The target was a bacterial 3'-5' exonuclease domain-containing protein.

Target sequence: MHLPVVIDFETKYTFREFSDPKKLEISVAGAYNYATGELKAFTEDQLPDLFKWLENASCIIGFNIIDFDLPVLQAYYPGDVATFPVFDIMADVKTILGRRLSLDSLVKATLNTQKSGHGLLAVEYFKQGKMEELSAYCKDDVDLTRQLFEYGIDNKEIWYLSPQGKSRLSVSWAKYMKEKDRLDDRSLTLPF

Starting minibinder sequence: QKLTKQELYTIAEDVAELEQAEKGTGDYAEAMDEAEFIIEFLLSLDDDEFRDLQDAIENMTDREIYRHLKSLAEKADEAKQ

Folding the sequences together gives this model.
């Protein structure tokens, strides 16, 4: 049975330093595996183990992973990252709303919680060798992304903050969780 | 309630993305370069400086806050020269 993997990566460099995502380099790669329930932060030398998770995933879930995390990963992954099946929450929001919103804007309005920092702090943690703090920050962001994904599945909505207050976005995300093994649907003799 | 640093990071990112969408470019790297410039400035503030900022922006819209922060970040960057 194939289930999703949620990802969120941190980088060694900032967009102030390089505009090309492939030059940013991974400091730590966070992932949550629905198949095992494991939440892990992978260092650069552990990325081959992350690749196994991604290759076995029914879908890669994330926040702006099409424009950020996957382009960053391409520098390390020997295959073509564009062939992974993907659900990107930021891309879905952009389709509905016509613009991007930050993860923090969505989780504050939707979950009444907030991020514990910013990606620039993660870059500073890496530069200072504070790898425990970096890993904890990364895992928190993966878990926030997972919680937002599950909220959207459960409620068919998420929320964001606008100048007019809290606003609703209608979403349809259940298909990225439930329909991961269509081969089992071919058994016409399965009991209820 | 006064805006927190985390809320200002969110404003910086969201307005930078909005401006890229309005230009029709949608360039994430450019939006994040602009936002990160502002966020580096916010991270540099001590408690008293941040409190003064909170008071100064109290009645501003998100776009007004973004432009104000960008102006302050530019001044602070020039002062380091």
């Amino acid at each position: 049975m194939h289930l999703p993997v949620v990802i969120d990566f941190e980088t060694k460099y900032t967009f102030r330093e390089f505009s090309d995502p492939k030059k940013l380099e991974i400091s730590v790669a966070g992932a949550y595996n629905y198949a095992t329930g494991e939440l892990k932060a992978f260092t650069e030398d552990q990325l081959p183990d992350l690749f196994k998770w991604l290759e076995n995933a029914s879908c890669i879930i994330g926040f702006n992973i099409i424009d950020f995390d996957l382009p960053v990963l391409q520098a390390y992954y020997p295959g073509d990252v564009a062939t992974f099946p993907v659900f990107d929450i930021m891309a879905d929001v952009k389709t509905i709303l016509g613009r991007r919103l930050s993860l923090d804007s969505l989780v504050k309005a939707t979950l009444n919680t907030q991020k514990s920092g910013h990606g620039l702090l993660a870059v500073e943690y890496f530069k200072q060798g504070k790898m425990e703090e970096l890993s904890a920050y990364c895992k928190d962001d993966v878990d926030l992304t997972r919680q937002l994904f599950e909220y959207g599945i459960d409620n068919k909505e998420i929320w964001y903050l606008s100048p007019q207050g809290k606003s609703r976005l209608s979403v349809s995300w259940a298909k990225y969780m439930k329909e991961k093994d269509r081969l089992d649907d071919r058994s016409l003799t399965l009991p209820f | 309630q006064k805006l927190t640093k985390q809320e200002l990071y969110t404003i910086a990112e969201d307005v930078a993305e909005l401006e890229q969408a309005e230009k029709g470019t949608g360039d994430y790297a450019e939006a994040m370069d602009e936002a990160e410039f502002i966020i580096e400035f916010l991270l540099s503030l001590d408690d008293d400086e941040f409190r003064d900022l909170q008071d100064a922006i109290e009645n501003m819209t998100d776009r007004e806050i973004y432009r104000h922060l960008k102006s302050l970040a530019e001044k602070a960057d020039e002062a380091k020269q």

All structures and outcomes described here were computed rather than measured.

## Variant 1: Glu13Lys, Glu17Arg, Phe37Tyr

Glu13Lys and Glu17Arg reversed two charges in binder helix 1, and Phe37Tyr altered helix 2. The original residues contacted target His118, Arg100 and Arg16, respectively. The predicted effect on binding was unfavorable. No reliable pose emerged, but replacing the salt bridge to Arg100 with like charges may have contributed.

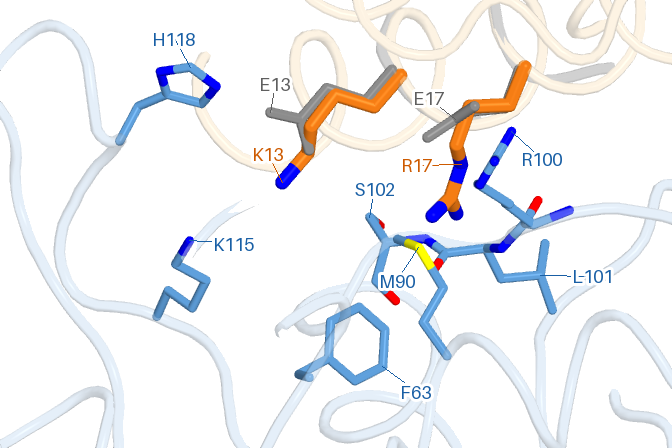
Glu17Arg and Glu13Lys overlaid on the earlier pose, with old side chains gray, new ones orange and target residues, including Arg100 and His118, blue. Only one of the repeated predictions is pictured each time, with dashes for its possible hydrogen bonds; the text counts only contacts that most of the models share.

## Variant 2: Tyr28Ala

Tyr28Ala removed a helix 2 ring that lay against target Phe15, Asn64 and Arg100. Compared with the starting design, it was predicted to reduce affinity. The binder could not be placed with confidence; alanine was presumably too small to reach these neighbors.

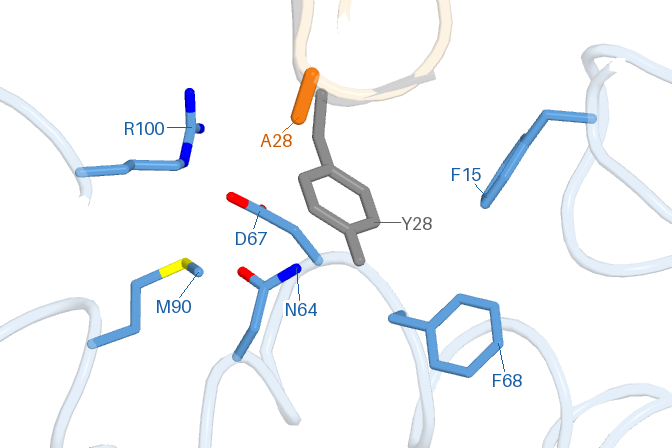
Tyr28Ala overlaid on the earlier pose, near target Phe15, Asn64 and Arg100.

## Variant 3: Asp33Ala

Asp33Ala removed a salt bridge from helix 2 to target Arg16. For modelled binding it was beneficial, and the variant became the working design. Alanine touched target Phe15 and Arg16, while binder Glu36 gained a hydrogen bond to the Arg16 backbone. The smaller side chain may have let this target loop settle closer.

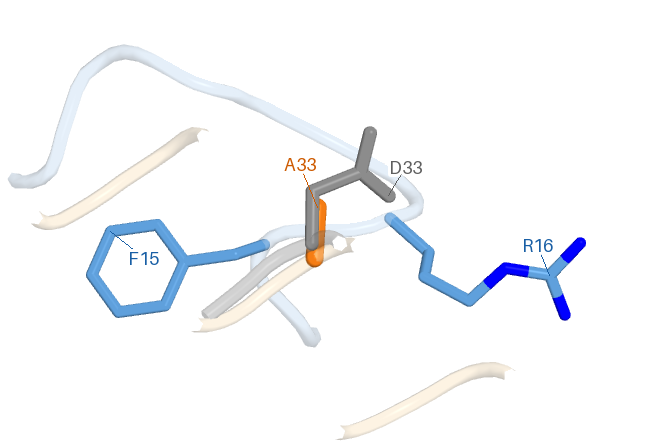
Asp33Ala beside target Phe15 and Arg16.

## Variant 4: Tyr28Phe

Tyr28Phe deleted a hydroxyl that, in the working design, hydrogen-bonded to target Asn64. Our calculations indicated that this was neutral toward complex formation, and tyrosine stayed. The ring still met target Phe15, Asn64, Phe68 and Arg100, suggesting that the hydroxyl was dispensable.

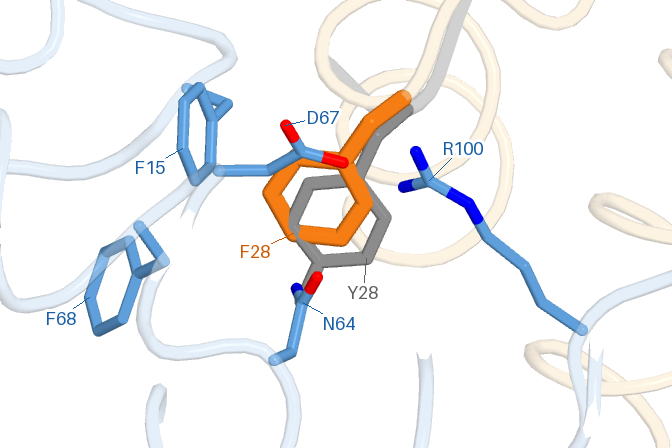
Tyr28Phe among target Phe15, Asn64, Phe68 and Arg100.

## Variant 5: Tyr28Asn, Glu40Trp

Tyr28Asn removed the same ring, while Glu40Trp replaced a helix 2 carboxylate paired with target Arg16. The computed effect was strongly unfavorable. No dependable pose was obtained, so lost ring contacts, the lost salt bridge and tryptophan's bulk all remained possible causes.

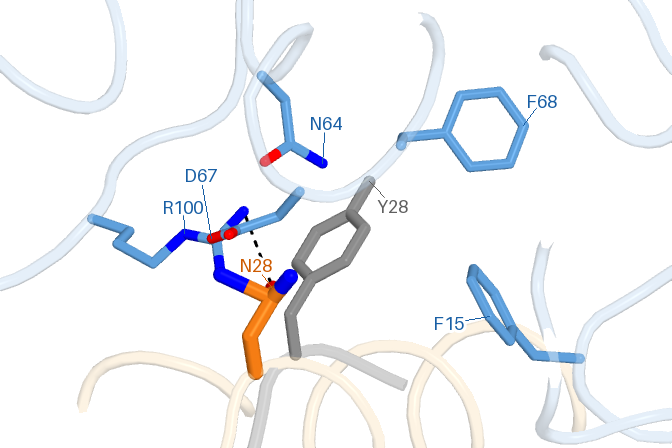
Tyr28Asn near target Phe15, Asn64 and Arg100.

## Variant 6: Glu74Arg

Glu74Arg reversed a helix 4 charge that had no persistent target contact. It was predicted to preserve affinity and was not retained. Arginine likewise found no steady partner, which probably explained the tolerance.

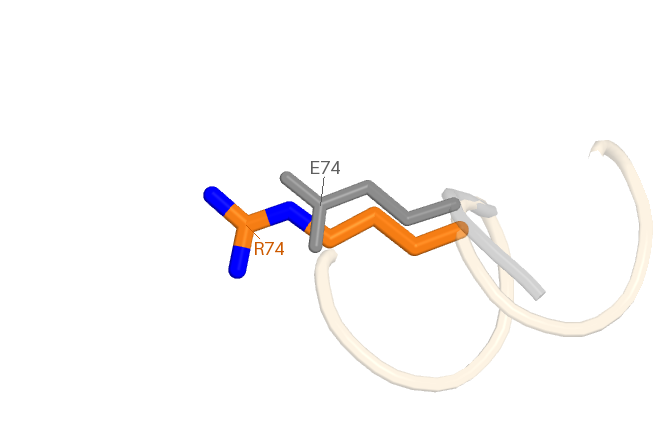
Glu74Arg, with no target residue close enough to show.

## Variant 7: Tyr28Arg, Ala29Phe, Phe37Lys

In helix 2, Tyr28Arg replaced the ring beside target Phe15 and Phe68, Ala29Phe enlarged a residue touching Phe15 and Ser19, and Phe37Lys changed a neighbor of target Arg16. For predicted binding the combination was neutral, and it was not kept. Binder Arg28 formed a salt bridge with target Asp67, Phe29 met Phe15 and Asp67, and Lys37 stayed against Arg16. The new contacts may have offset the lost tyrosine.

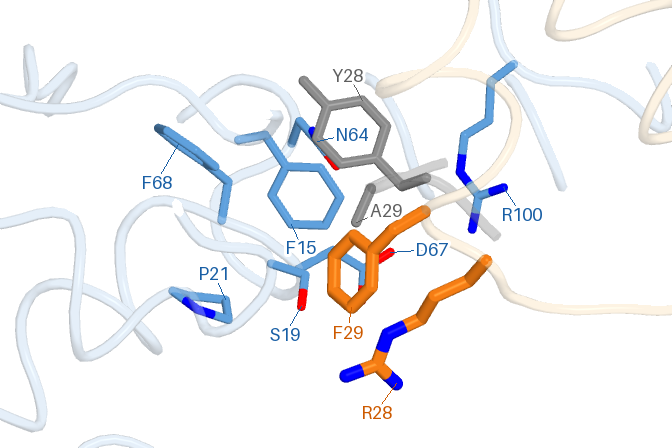
Tyr28Arg and Ala29Phe near target Phe15, Ser19 and Asp67.

## Variant 8: Glu7Asp, Glu17Tyr

Glu7Asp and Glu17Tyr changed helix 1 residues that formed salt bridges with target Lys108 and Arg100, respectively. Our calculations indicated that the pair strongly favored complex formation, and both were carried forward. Asp7 kept its bridge, whereas Tyr17 lay against target Met90, Arg100 and Leu101. Covering this largely nonpolar patch plausibly drove the gain, although neither replacement was tested alone.

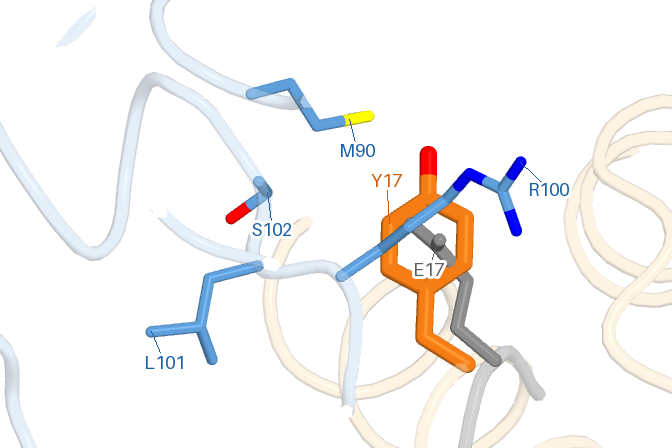
Glu17Tyr beside target Met90, Arg100 and Leu101.

## Variant 9: Tyr9Gln, Glu36Asn

Tyr9Gln replaced a helix 1 ring touching target His118, and Glu36Asn shortened a helix 2 residue hydrogen-bonded to the backbone of target Phe15 and Arg16. The predicted effect was strongly unfavorable. Gln9 still touched His118, but Asn36 lost both hydrogen bonds and its contacts with Thr14 and Phe15. Reduced reach and charge at position 36 were a likely, though unisolated, cause.

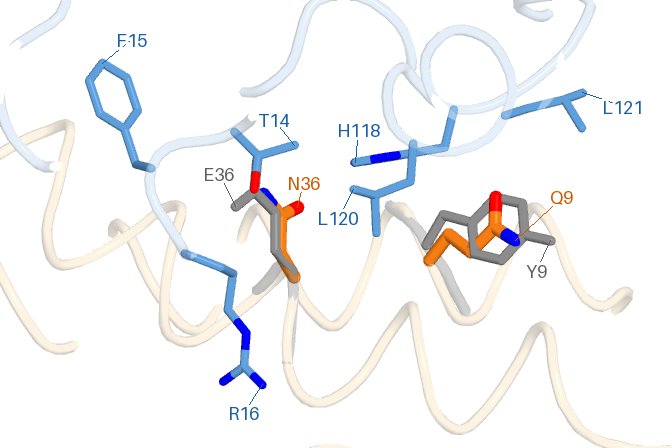
Glu36Asn and Tyr9Gln with target Phe15, Arg16, His118 and Leu120.

## Variant 10: Tyr17Trp, Phe50Leu

Tyr17Trp enlarged the ring against target Met90, Arg100 and Leu101, while Phe50Leu altered a helix 3 residue outside the interface. Compared with the working design, the pair was predicted to reduce affinity. Tryptophan kept those contacts and added target Ser102, but binder Gly26 lost a hydrogen bond to Arg100. Either crowding or altered packing within the binder could have been responsible.

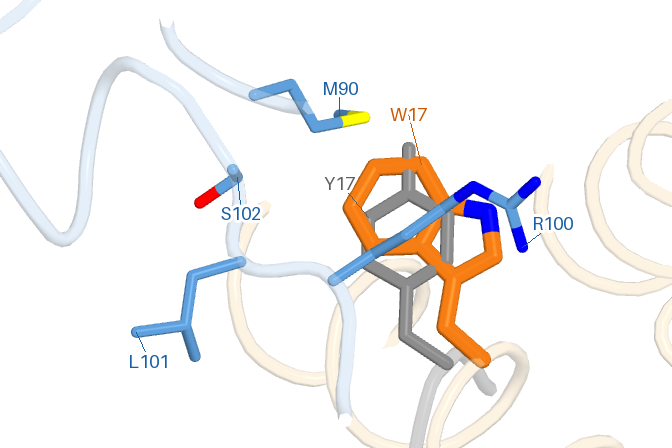
Tyr17Trp beside target Met90, Arg100, Leu101 and Ser102.

## Variant 11: Gly26Asp, Asp52Ala, Glu58Ala

Gly26Asp changed a loop residue whose backbone hydrogen-bonded to target Arg100; Asp52Ala and Glu58Ala removed helix 3 charges with no steady target partners. For modelled binding the set was beneficial, and all three entered the working design. Asp26 formed salt bridges with target Lys94 and Arg100. This charge pairing was the simplest explanation, although the alanines may also have contributed.

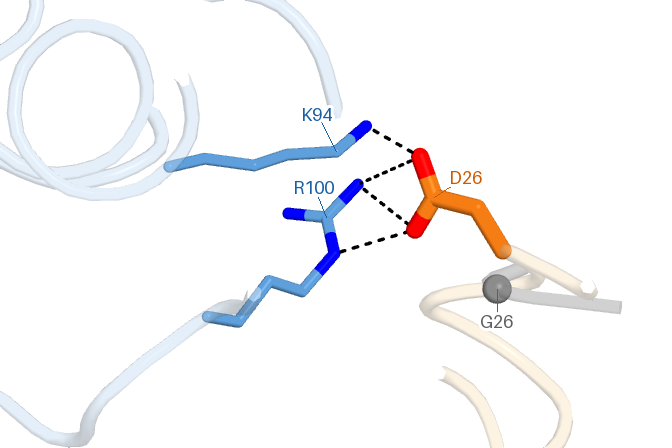
Gly26Asp with target Lys94 and Arg100.

## Variant 12: Phe37Ile

Phe37Ile exchanged the helix 2 ring beside target Arg16 for a branched side chain. Our calculations indicated little effect on complex formation, and phenylalanine stayed. Isoleucine maintained the contact, which apparently did not require an aromatic ring.

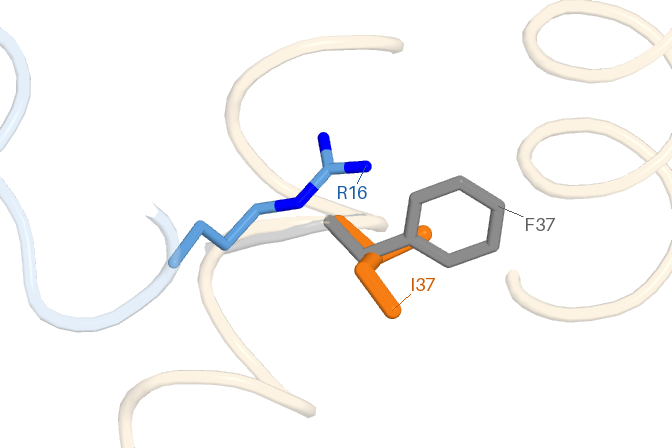
Phe37Ile beside target Arg16.

## Variant 13: Tyr17Leu, Tyr28Phe, Glu36Gln

Tyr17Leu, Tyr28Phe and Glu36Gln altered the residues facing target Met90, Phe68 and the Phe15–Arg16 backbone, respectively. The computed effect was strongly unfavorable. Leu17 lost Met90, Phe28 exchanged Phe68 for Met90, and Gln36 kept only the Phe15 hydrogen bond of the original two. Because Tyr28Phe alone had been neutral, the other replacements were the likelier causes.

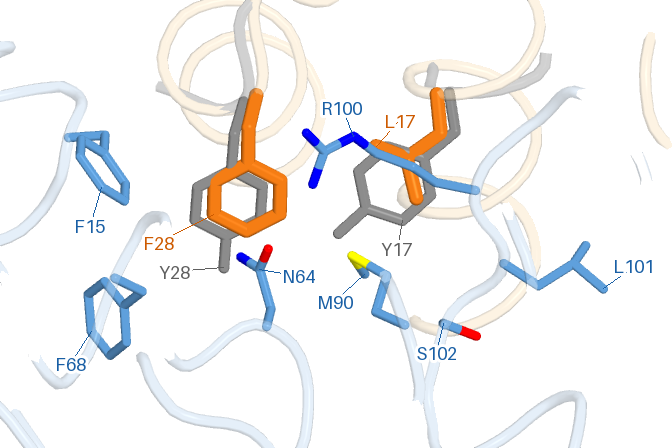
Tyr28Phe and Tyr17Leu among target Phe15, Phe68, Met90 and Arg100.

## Variant 14: Ile39Asn

Ile39Asn introduced a polar group where helix 2 rested on target His118 and Leu120. It was predicted to preserve affinity and was not adopted. Asparagine hydrogen-bonded to His118 while binder Glu13 lost its own bond to that residue, suggesting a roughly even exchange of interactions.

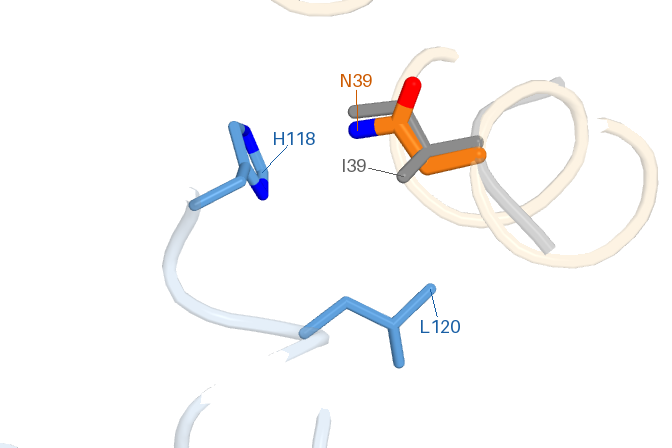
Ile39Asn beside target His118 and Leu120.

## Variant 15: Tyr28Asn, Met32Val

Tyr28Asn and Met32Val shortened two helix 2 residues that touched target Phe15. For predicted binding the pair was neutral, leaving the working design unchanged. Asn28 hydrogen-bonded to target Asn64 and touched Asp67 and Arg100, while Val32 still reached Phe15. Polar contacts could apparently substitute for the ring. This pointed to Glu40Trp as the liability in variant 5, although the background had since changed.

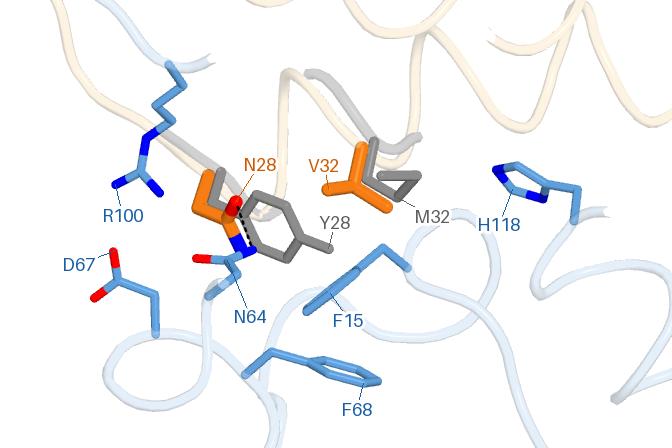
Tyr28Asn and Met32Val near target Phe15, Asn64, Asp67 and Arg100.

## Variant 16: Tyr17Leu

Tyr17Leu, now alone, replaced the helix 1 ring spanning target Met90, Arg100 and Leu101. Our calculations indicated that it disfavored complex formation. Leucine retained the latter two contacts but missed Met90, suggesting that nonpolar character was insufficient without tyrosine's length and shape.

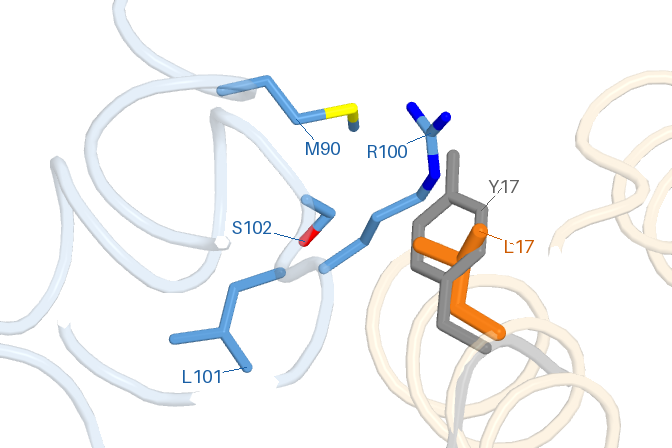
Tyr17Leu beside target Met90, Arg100 and Leu101.

## Variant 17: Tyr17Gln, Glu36Tyr

Tyr17Gln removed that same ring, and Glu36Tyr replaced the carboxylate bonded to the target's Phe15–Arg16 backbone. The predicted effect was strongly unfavorable. Gln17 touched only target Arg100; Tyr36 met Thr14, Arg16 and His118 but made neither backbone hydrogen bond. Both losses probably mattered, though their shares could not be separated.

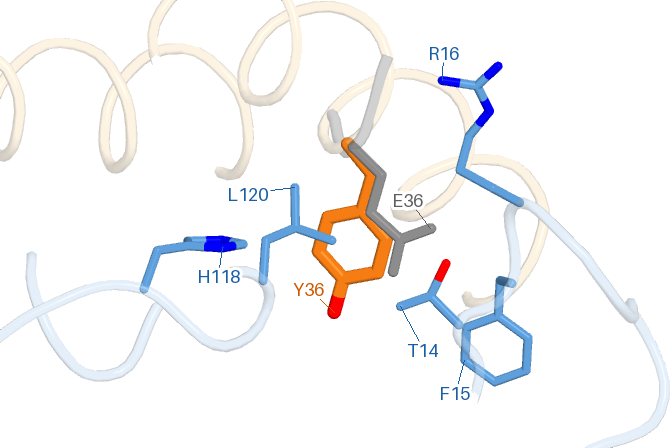
Glu36Tyr among target Thr14, Phe15, Arg16 and His118.

## The final design and the target's preferences

The best design was variant 11, which carried Glu7Asp, Glu17Tyr, Gly26Asp, Asp33Ala, Asp52Ala and Glu58Ala. It ranked far above the start in predicted binding, and its interface was modelled with confidence.

Final sequence: QKLTKQDLYTIAEDVAYLEQAEKGTDDYAEAMAEAEFIIEFLLSLDDDEFRALQDAIANMTDREIYRHLKSLAEKADEAKQ

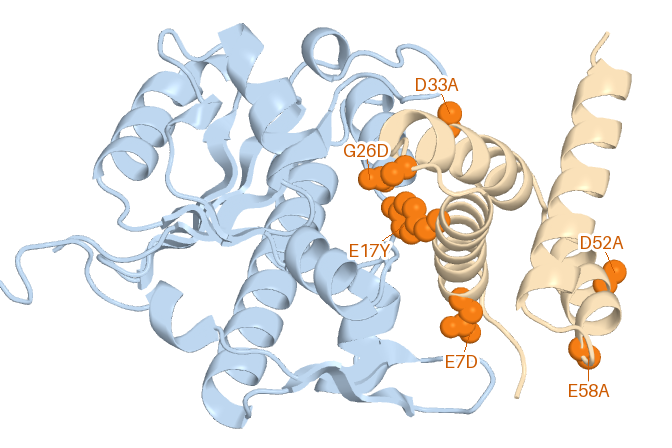
The final complex, with the target pale blue, the binder pale orange and side chains differing from the start as orange spheres.

On binder helix 1, the predictions favored tyrosine at position 17, across target Met90, Arg100 and Leu101. On helix 2, they favored a small alanine at 33 and a glutamate at 36 able to reach the backbone of target Phe15 and Arg16. Acidic binder residues complemented the target's basic ones: position 7 faced Lys108, 26 faced Lys94 and Arg100, and 40 faced Arg16. Binder Gln6, Thr10 and Asp14 supplied further hydrogen bonds but were never varied.

Binder position 28 accepted phenylalanine or, alongside other replacements, polar residues that found target partners, and positions 37 and 39 also tolerated change. The predictions argued against alanine at 28 and leucine at 17. Less directly, through combined replacements, they argued against tryptophan or glutamine at 17, positive charges at 13 and 17, tryptophan at 40, and every tested departure from Glu36.